Q: The target is a DUF3303 domain-containing protein: MQLYNVTWQFPEIEGQKAAYAKLIEYMASGAEGDHIDGFELISRTHCPQTGSGVVICKAESSMVLFKHFAPWRAMFGVEFDMQPAFTDEEVCACHKDLFEMMSA

The starting antibody Fv, with its heavy (H:) and light (L:) chains each numbered sequentially, is: VH: QVQLVQSGAEVKKPGASVKVSCKASGYTLTHHGMNWVRQAPRQGLEWMGMIVPKNGNTRYAQKFKDRVTMTRDTSTSTVYMELSSLRSEDTAVYYCAREAQLTYFVSAMDYWGQGTLVTVSS VL: DIVMTQTPLSLSVTPGQPASISCRSSESLEGVLGELDLYWYLHKPGQPPQLLIYLASERASGVPDRFSGSGSGTDFTLKISRVEAEDVGVYYCMQQLQEPYTFGGGTKVEIK

The two are predicted to dock like this:
């Protein structure tokens, strides 16, 4: 599965109240959206003082990312920036391959 | 298929404790909250509390807070409800009920166990 | 605690006729998204409770369309357009807006 760095931002801090009320319920019910097929949550952190946060996750496809994140955007207006990312092991491996291709 | 299978009926004396088990199958236990609800004879349904099996966090109705303990064993996909200092009014059928999302932002108790009769008598 | 009051306590209904059950909450059941956090359960003899209606008006999976829910604020109604023998049992309204989750006292539905 592909690794992603996801940052998110409320367009206005006041919009957080309804979203965090629902996050409390979501977490208490078992956070089913975190467990959808093809999605793996690694870490999620929140910065309420700026209305922002970070998610580190893996997903099999853009459709899986949509299933997980889009409900929050659609209901609460949260803006998501989703970037493909590498681990240390991956970034080292792909640069070894790149350097071989460039030298040959 | 989702299935919740509870332990068998129990007869207890006042002042004793009872521990009812609820074994989950057909889904991953840690992906859903688990509620406990009871029904005394000729009475309505009464919510006792819930456990989040992923981390063991619990929320108890204030009425039961001092007497109820909910735990889980994720290796056996089982949750437990223990009620102490039993009284005759604790005679009831006790149900476990899985919390599940019906929409992304709305959840409810969708599957219930078969119930466990606990009788408290002298 | 939110108190849930159901009426009537019991109904005796001729097969094929409509039935109506009322539920009133002591506080508004409107959540932060404007949703009505009101649920209906049916407890049939010898079975565990089953979910019929969520969000006051949405039928749970597999529930026949003869069941309908409505209401707003503190007043809610479950209607059965044509009662069938399999509909016998005790109907409960329930709220999940705030803990403790609370049920109505139940309405027993019987066939004449």
């Amino acid at each position: 599965m592909q690794l992603y760095n996801v940052t998110w931002q409320f367009p206005e801090i006041e919009g957080q109240k309804a979203a965090y009320a629902k996050l409390i319920e979501y977490m208490a019910s078992g956070a089913e959206g975190d467990h959808i097929d093809g999605f793996e949550l690694i870490s999620r952190t929140h910065c309420p003082q700026t209305g922002s946060g970070v998610v580190i996750c893996k997903a099999e496809s853009s459709m899986v990312l949509f299933k997980h994140f889009a409900p929050w955007r659609a209901m609460f207006g949260v803006e998501f920036d989703m970037q493909p990312a590498f681990t240390d092991e991956e970034v080292c491996a792909c640069h070894k391959d790149l350097f071989e291709m460039m030298s040959a | 298929q989702v299935q919740l299978v509870q332990s068998g009926a129990e007869v207890k004396k006042p002042g004793a404790s009872v521990k009812v088990s609820c074994k989950a199958s057909g889904y991953t236990l840690t992906h859903h909250g688990m509620n406990w609800v009871r029904q005394a004879p000729r009475q309505g349904l009464e919510w006792m509390g819930m456990i989040v099996p992923k981390n063991g966090n619990t929320r108890y109705a204030q009425k039961f807070k001092d007497r109820v303990t909910m735990t889980r064993d994720t290796s056996t996909s089982t949750v437990y409800m223990e009620l102490s200092s039993l009284r005759s009014e604790d005679t009831a059928v006790y149900y476990c009920a899985r919390e599940a999302q019906l929409t992304y932002f709305v959840s409810a108790m969708d599957y219930w166990g078969q119930g466990t009769l606990v009788t408290v008598s002298s | 605690d939110i108190v849930m009051t159901q009426t009537p306590l019991s109904l005796s209904v001729t097969p094929g006729q409509p039935a109506s059950i009322s539920c009133r909450s002591s506080e508004s059941l409107e959540g932060v998204l404007g949703e009505l956090d009101l649920y209906w359960y049916l407890h049939k003899p010898g079975q565990p409770p089953q979910l019929l209606i969520y969000l006051a008006s949405e039928r749970a999976s597999g529930v026949p369309d003869r069941f309908s829910g409505s209401g707003s604020g503190t007043d809610f109604t479950l209607k059965i357009s044509r009662v069938e023998a399999e509909d016998v049992g005790v109907y409960y309204c329930m709220q999940q807006l705030q803990e403790p989750y609370t049920f109505g006292g139940g309405t027993k539905v019987e066939i004449k």

A: All the structures and binding effects that follow come from computation, not measurement.

Q: What's H:Tyr104Glu likely to do to binding?

A: Likely diminish it greatly. In the starting design, this CDR-H3 tyrosine lies against target Tyr26, Gly33, Pro71 and Trp72, and hydrogen-bonds to Trp72 and the His68 backbone. The mutant cannot be placed reliably, but glutamate presumably brings an unwelcome charge to a largely nonpolar surface that suits a ring.

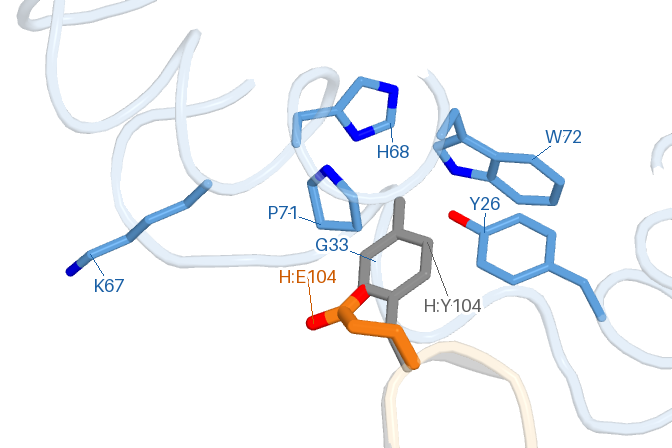
H:Tyr104Glu beside target Tyr26, His68, Pro71 and Trp72, with the old side chain gray, the new one orange and target residues blue. Here and below, any dashes link polar atoms that lie close in one sampled model; the text follows the consensus of the predictions, so the two can differ.

Q: Is H:Ala100Gly + H:Tyr104His + H:Phe105Ile likely to be harmful to binding?

A: Yes, likely very harmful. H:Ala100 only grazes target Glu32, but H:Phe105 nestles among target Lys22, Pro71, Trp72, Met75 and Phe76. Shrinking both it and H:Tyr104 plausibly removes much of the loop's packing, though there is no dependable structure and the mutations' effects cannot be separated.

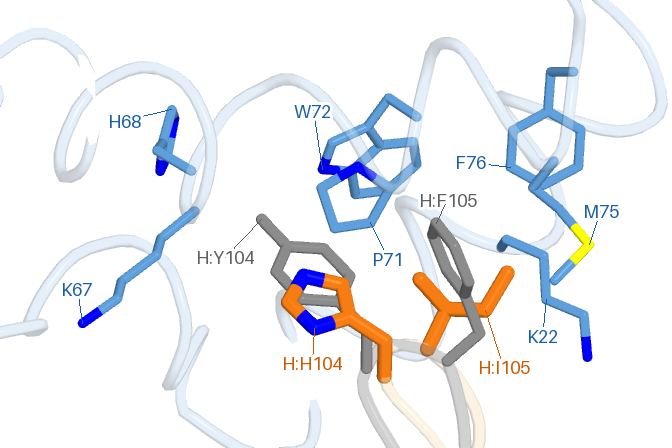
H:Tyr104His and H:Phe105Ile with target Lys22, Pro71, Trp72, Met75 and Phe76.

Q: Is the H:Phe105His mutant expected to bind less well than the current lead?

A: Yes, far weaker binding is predicted. Histidine keeps a ring, but a smaller, more polar one, probably a poor match for the greasy patch around target Trp72, Met75 and Phe76. Its own contacts are uncertain.

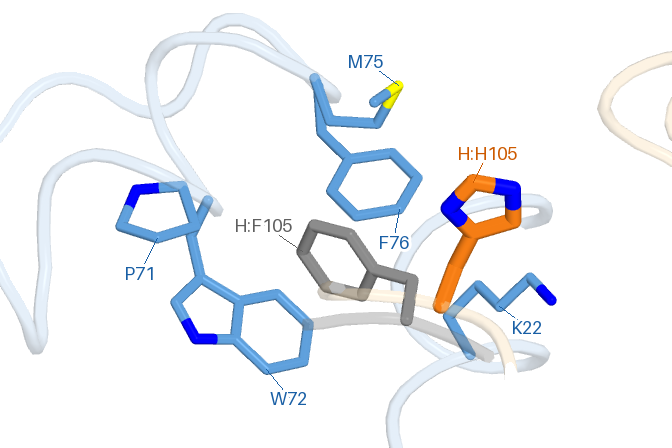
H:Phe105His laid onto the earlier design's pose, near target Trp72, Met75 and Phe76.

Q: Where does H:Thr30Ser + H:His31Arg + H:Ser107Pro land relative to the current lead?

A: Below it, in the predictions. In CDR-H1, H:His31 rests on target His35 and hydrogen-bonds to it, while H:Thr30 skims target Gly30 and His35. H:Ser107 in CDR-H3 just reaches target Ser29. Arginine may spoil the histidine pairing, or proline may distort CDR-H3; without a trustworthy pose, the cause stays open.

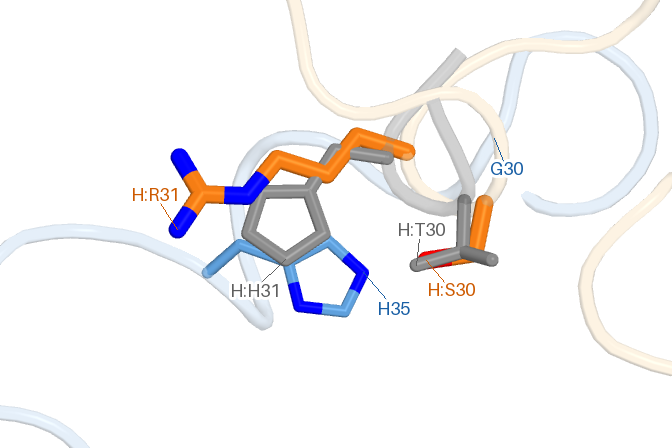
H:Thr30Ser and H:His31Arg with target Gly30 and His35.

Q: True or false: compared with the current lead, H:Phe105Val changes predicted binding very little.

A: False; predicted binding deteriorates sharply. Valine is nonpolar but probably too short to span the surface from target Lys22 to Phe76 as phenylalanine does. Its placement is unresolved, but the outcome suggests that hydrophobicity alone is not enough.

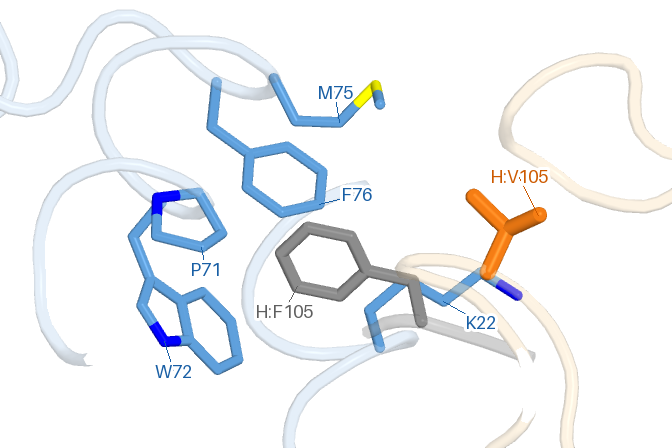
H:Phe105Val superimposed on the earlier design's pose, with target Lys22, Trp72 and Phe76.

Q: Is H:His32Ser + H:Gln101Tyr + H:Tyr104Gln harmful or helpful?

A: Very harmful, the predictions suggest. H:His32 and H:Gln101 both lean on target Glu32, with H:Gln101 adding a backbone hydrogen bond to it and contact with target Tyr26. These are put at risk just as the H:Tyr104 ring disappears. No clear binding arrangement emerges, and no single mutation can take the blame.

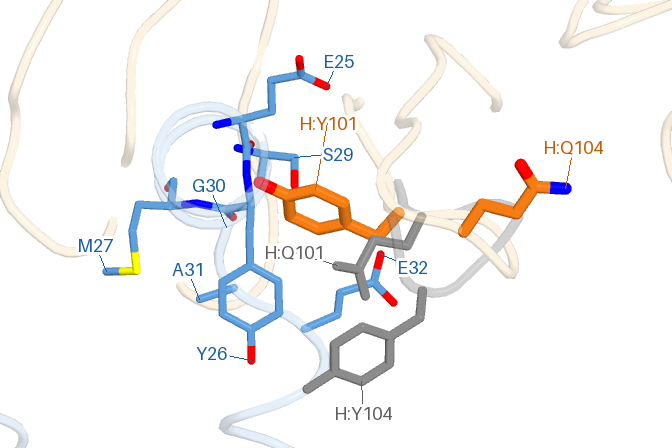
H:Gln101Tyr and H:Tyr104Gln laid onto the earlier design's pose, near target Tyr26, Ser29 and Glu32.

Q: What's H:Gln101Tyr alone likely to do to binding?

A: Likely diminish it severely. Flexible glutamine fits against target Tyr26 and Glu32, where a rigid ring may be too bulky, although the mutant's geometry is too uncertain to show this. The starting design remains the current lead.

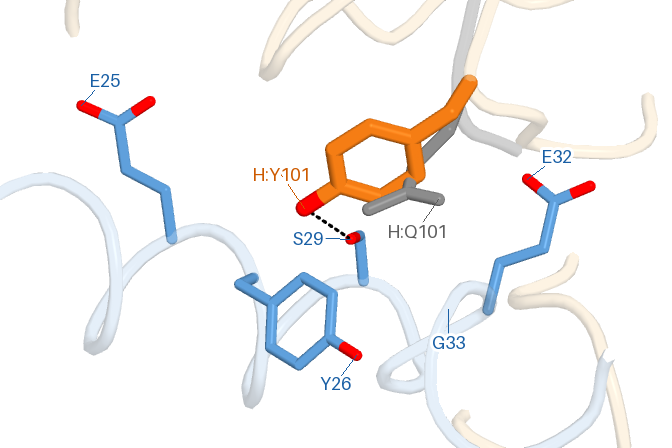
H:Gln101Tyr with target Tyr26, Ser29, Glu32 and Gly33.

Q: Is H:Glu99Tyr likely to be harmful to binding?

A: No, likely beneficial, and this mutant becomes the current lead. Either residue at this CDR-H3 position touches target Ser29. Nearby, H:Ser107 gains packing and a backbone hydrogen bond with target Glu25, plus a hydrogen bond to Ser29, while H:His31 loses its hydrogen bond to target His35. Removing a negative charge near target Glu25 may let the loop settle closer.

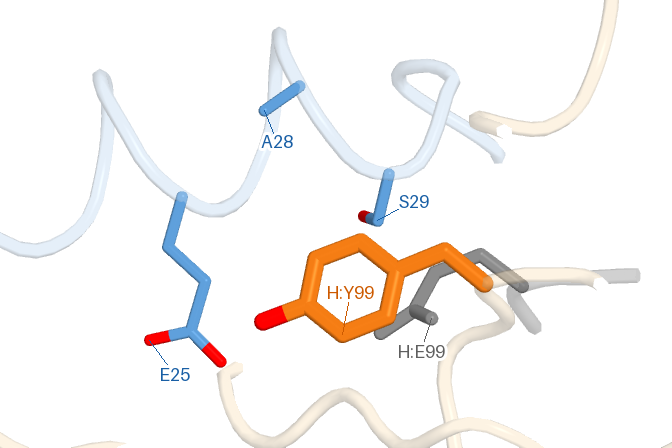
H:Glu99Tyr with target Glu25, Ala28 and Ser29.

Q: Is the H:Val52Thr mutant expected to bind less well than the current lead?

A: No; better binding is predicted, and the mutation is carried forward. Threonine has nearly valine's shape and keeps this CDR-H2 contact with target Ala28, while adding a hydrogen bond to the Ala28 backbone. That is a plausible source of the gain, but other contacts move too. H:Arg59 forms a salt bridge with target Glu25, and H:Tyr104 hydrogen-bonds to target Tyr26. Against that, L:Glu99 approaches the like-charged target Glu25, H:Ser107 loses its backbone bond there, and H:Gln101 gives up contact with target Tyr26 and a hydrogen bond to the Glu32 backbone.

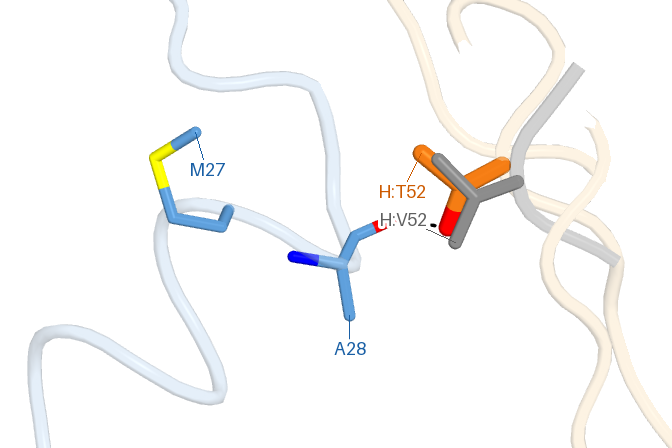
H:Val52Thr with target Met27 and Ala28.

Q: Where does the H:Phe105Tyr mutant land relative to the current lead?

A: Far below it, as modelled. Of phenylalanine's contacts with target Lys22, Pro71, Trp72, Met75 and Phe76, tyrosine retains only Met75. Neighbouring H:Tyr104 also lets go of target Tyr26 and Gly33, though H:Gln101 gains a hydrogen bond to the Gly33 backbone. The patch seems unable to accommodate the added hydroxyl.

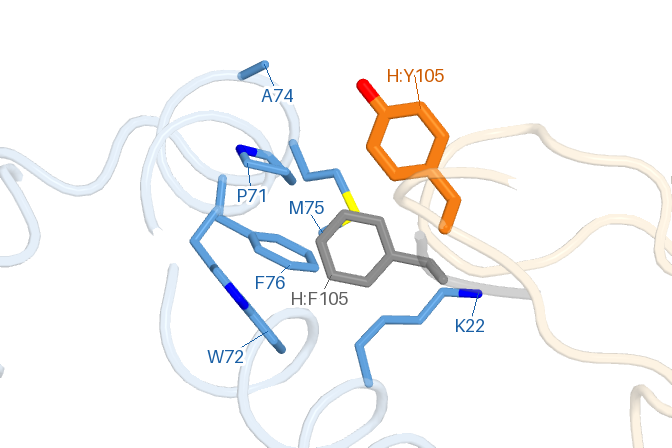
H:Phe105Tyr with target Lys22, Pro71, Trp72, Met75 and Phe76.

Q: True or false: H:Ala100Gln changes predicted binding very little.

A: True, so the current lead keeps alanine. Both residues merely brush target Glu32, suggesting that the longer side chain finds little to grip or collide with.

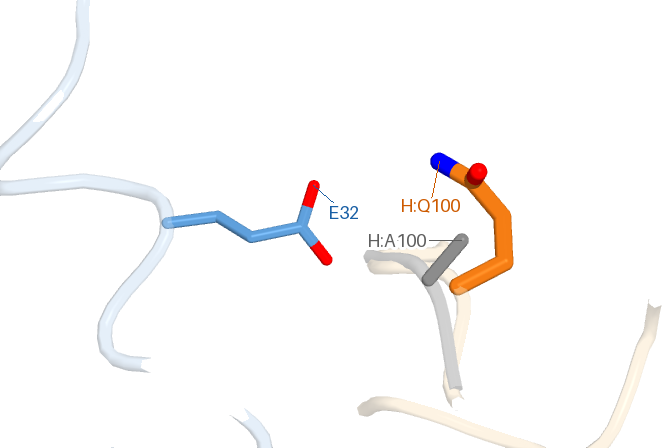
H:Ala100Gln beside target Glu32.

Q: On the current lead, is H:Gln101Tyr harmful or helpful?

A: Again, it is predicted to be very harmful. Tyrosine preserves glutamine's packing on target Glu32 and the hydrogen bond from its own backbone to that residue. However, H:Tyr104 loses its hydrogen bond to target Tyr26 and its packing on Tyr26 and Gly33. The extra bulk appears to cost a neighbour its fit.

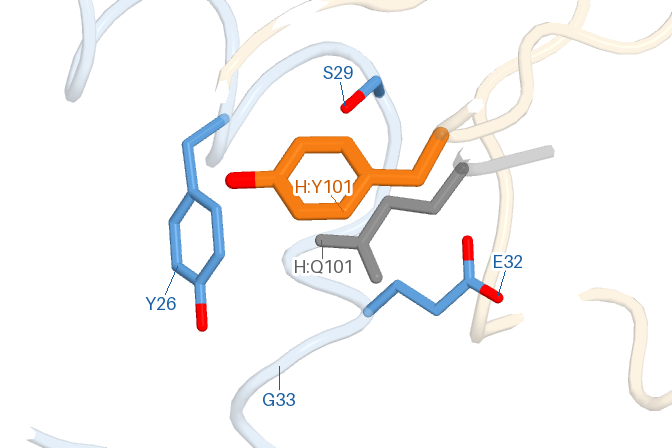
H:Gln101Tyr among target Tyr26, Ser29, Glu32 and Gly33.

Q: What's H:Arg59Tyr + L:Leu33Met + L:Tyr101Asn likely to do to binding?

A: Likely enhance it, and all three join the current lead. In CDR-H2, H:Arg59Tyr trades the salt bridge with target Glu25 for packing against Ala28. In CDR-L1, methionine covers target Lys22, Met75 and Phe76, as leucine does. In CDR-L3, L:Tyr101Asn drops a marginal touch on target Glu25 and makes no lasting contact. L:Glu99 also no longer sits close to that glutamate, which may relieve repulsion, but the gain cannot be assigned to any one mutation.

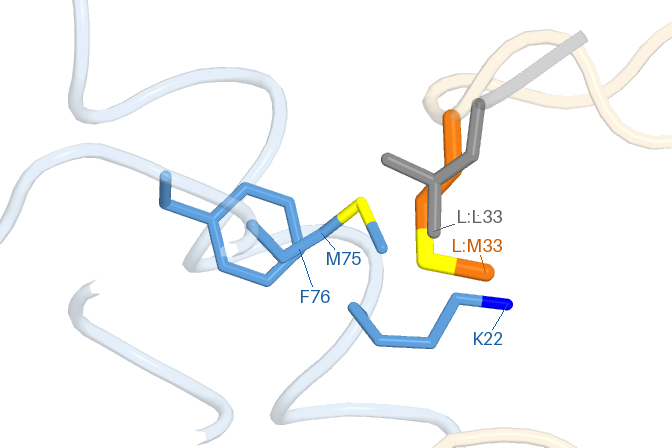
L:Leu33Met with target Lys22, Met75 and Phe76.

Q: Is H:Gly33Asn likely to be harmful to binding?

A: Yes, likely very harmful. This CDR-H1 glycine hydrogen-bonds to target Ser29, backbone to backbone. Asparagine makes that bond with target Ala28 instead and presses against it, and the antibody shifts. H:His32 loses contact with target Glu32, H:Met50 loses contact with target Ala28, and H:Thr52 loses its hydrogen bond there. The original close approach probably leaves no room for this side chain.

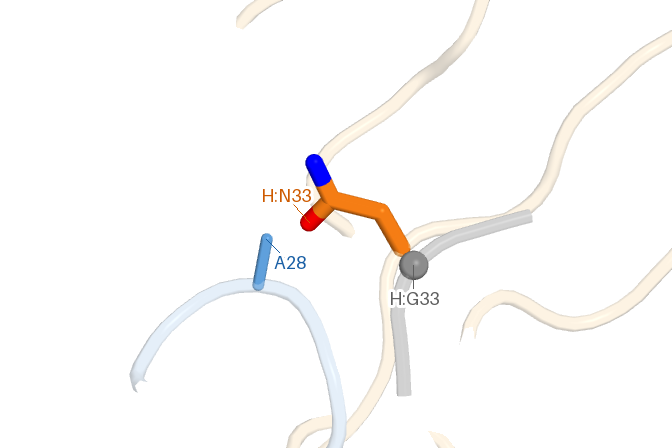
H:Gly33Asn beside target Ala28, with the old binder laid onto the new pose.

Q: Is H:Thr30Val + H:Phe105Tyr + L:Glu35Asp expected to bind less well than the current lead?

A: Yes, much weaker binding is predicted, and the mutant has no reliable pose. H:Thr30 is peripheral, whereas L:Glu35 forms a salt bridge with target Lys22 that the shorter aspartate might struggle to keep. H:Phe105Tyr is strongly unfavourable alone and could suffice, so this says little about the other two.

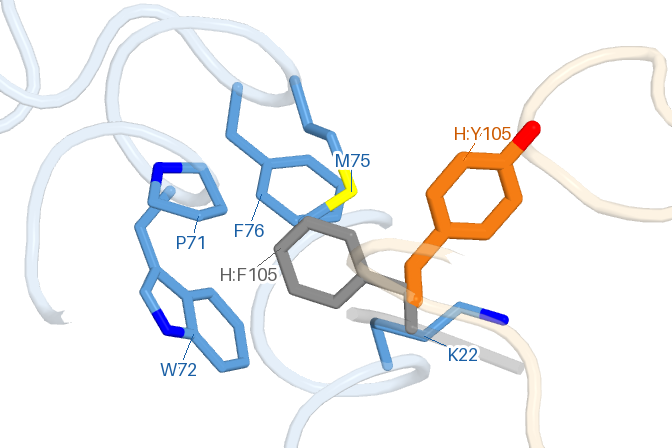
H:Phe105Tyr near target Lys22, Trp72, Met75 and Phe76.

Q: Which design comes out best overall?

A: The one carrying H:Val52Thr + H:Arg59Tyr + H:Glu99Tyr + L:Leu33Met + L:Tyr101Asn. It is predicted to bind far better than the start, with moderate confidence in its modelled interface. Its sequence is: VH: QVQLVQSGAEVKKPGASVKVSCKASGYTLTHHGMNWVRQAPRQGLEWMGMITPKNGNTYYAQKFKDRVTMTRDTSTSTVYMELSSLRSEDTAVYYCARYAQLTYFVSAMDYWGQGTLVTVSS VL: DIVMTQTPLSLSVTPGQPASISCRSSESLEGVMGELDLYWYLHKPGQPPQLLIYLASERASGVPDRFSGSGSGTDFTLKISRVEAEDVGVYYCMQQLQEPNTFGGGTKVEIK

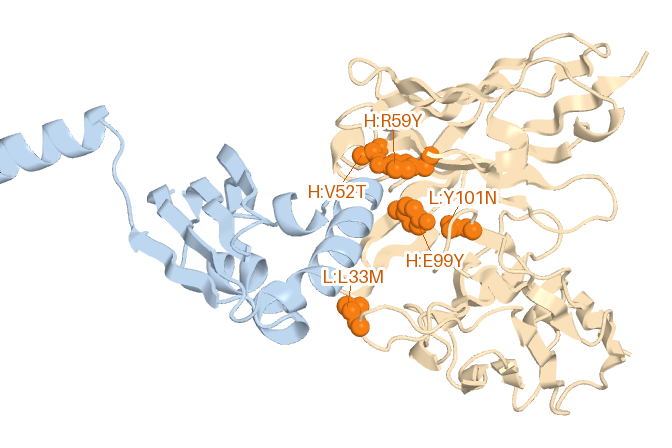
The whole final complex, with the target pale blue, the binder pale orange and side chains that differ from the start as orange spheres.

Q: What does this target want from a binder?

A: The predictions favour an aromatic pair in CDR-H3: H:Tyr104, packing and hydrogen-bonding at target Tyr26 and Trp72, and H:Phe105, laying a nonpolar ring against target Pro71, Trp72, Met75 and Phe76. CDR-L1 flanks them with hydrophobic L:Val32 and L:Met33, and with acidic L:Glu35 opposite target Lys22.

Around target Ala28 and Ser29, they favour H:Gly33 for a close backbone approach, a small hydroxyl side chain at H:Thr52, and H:Tyr99 over glutamate. H:Tyr59 fits here too, though it is supported only in combination.

They disfavour smaller or more polar replacements for the aromatic pair, even an added hydroxyl on H:Phe105, as well as tyrosine in place of H:Gln101 and asparagine in place of H:Gly33. More tentatively, they favour keeping negative charge away from target Glu25.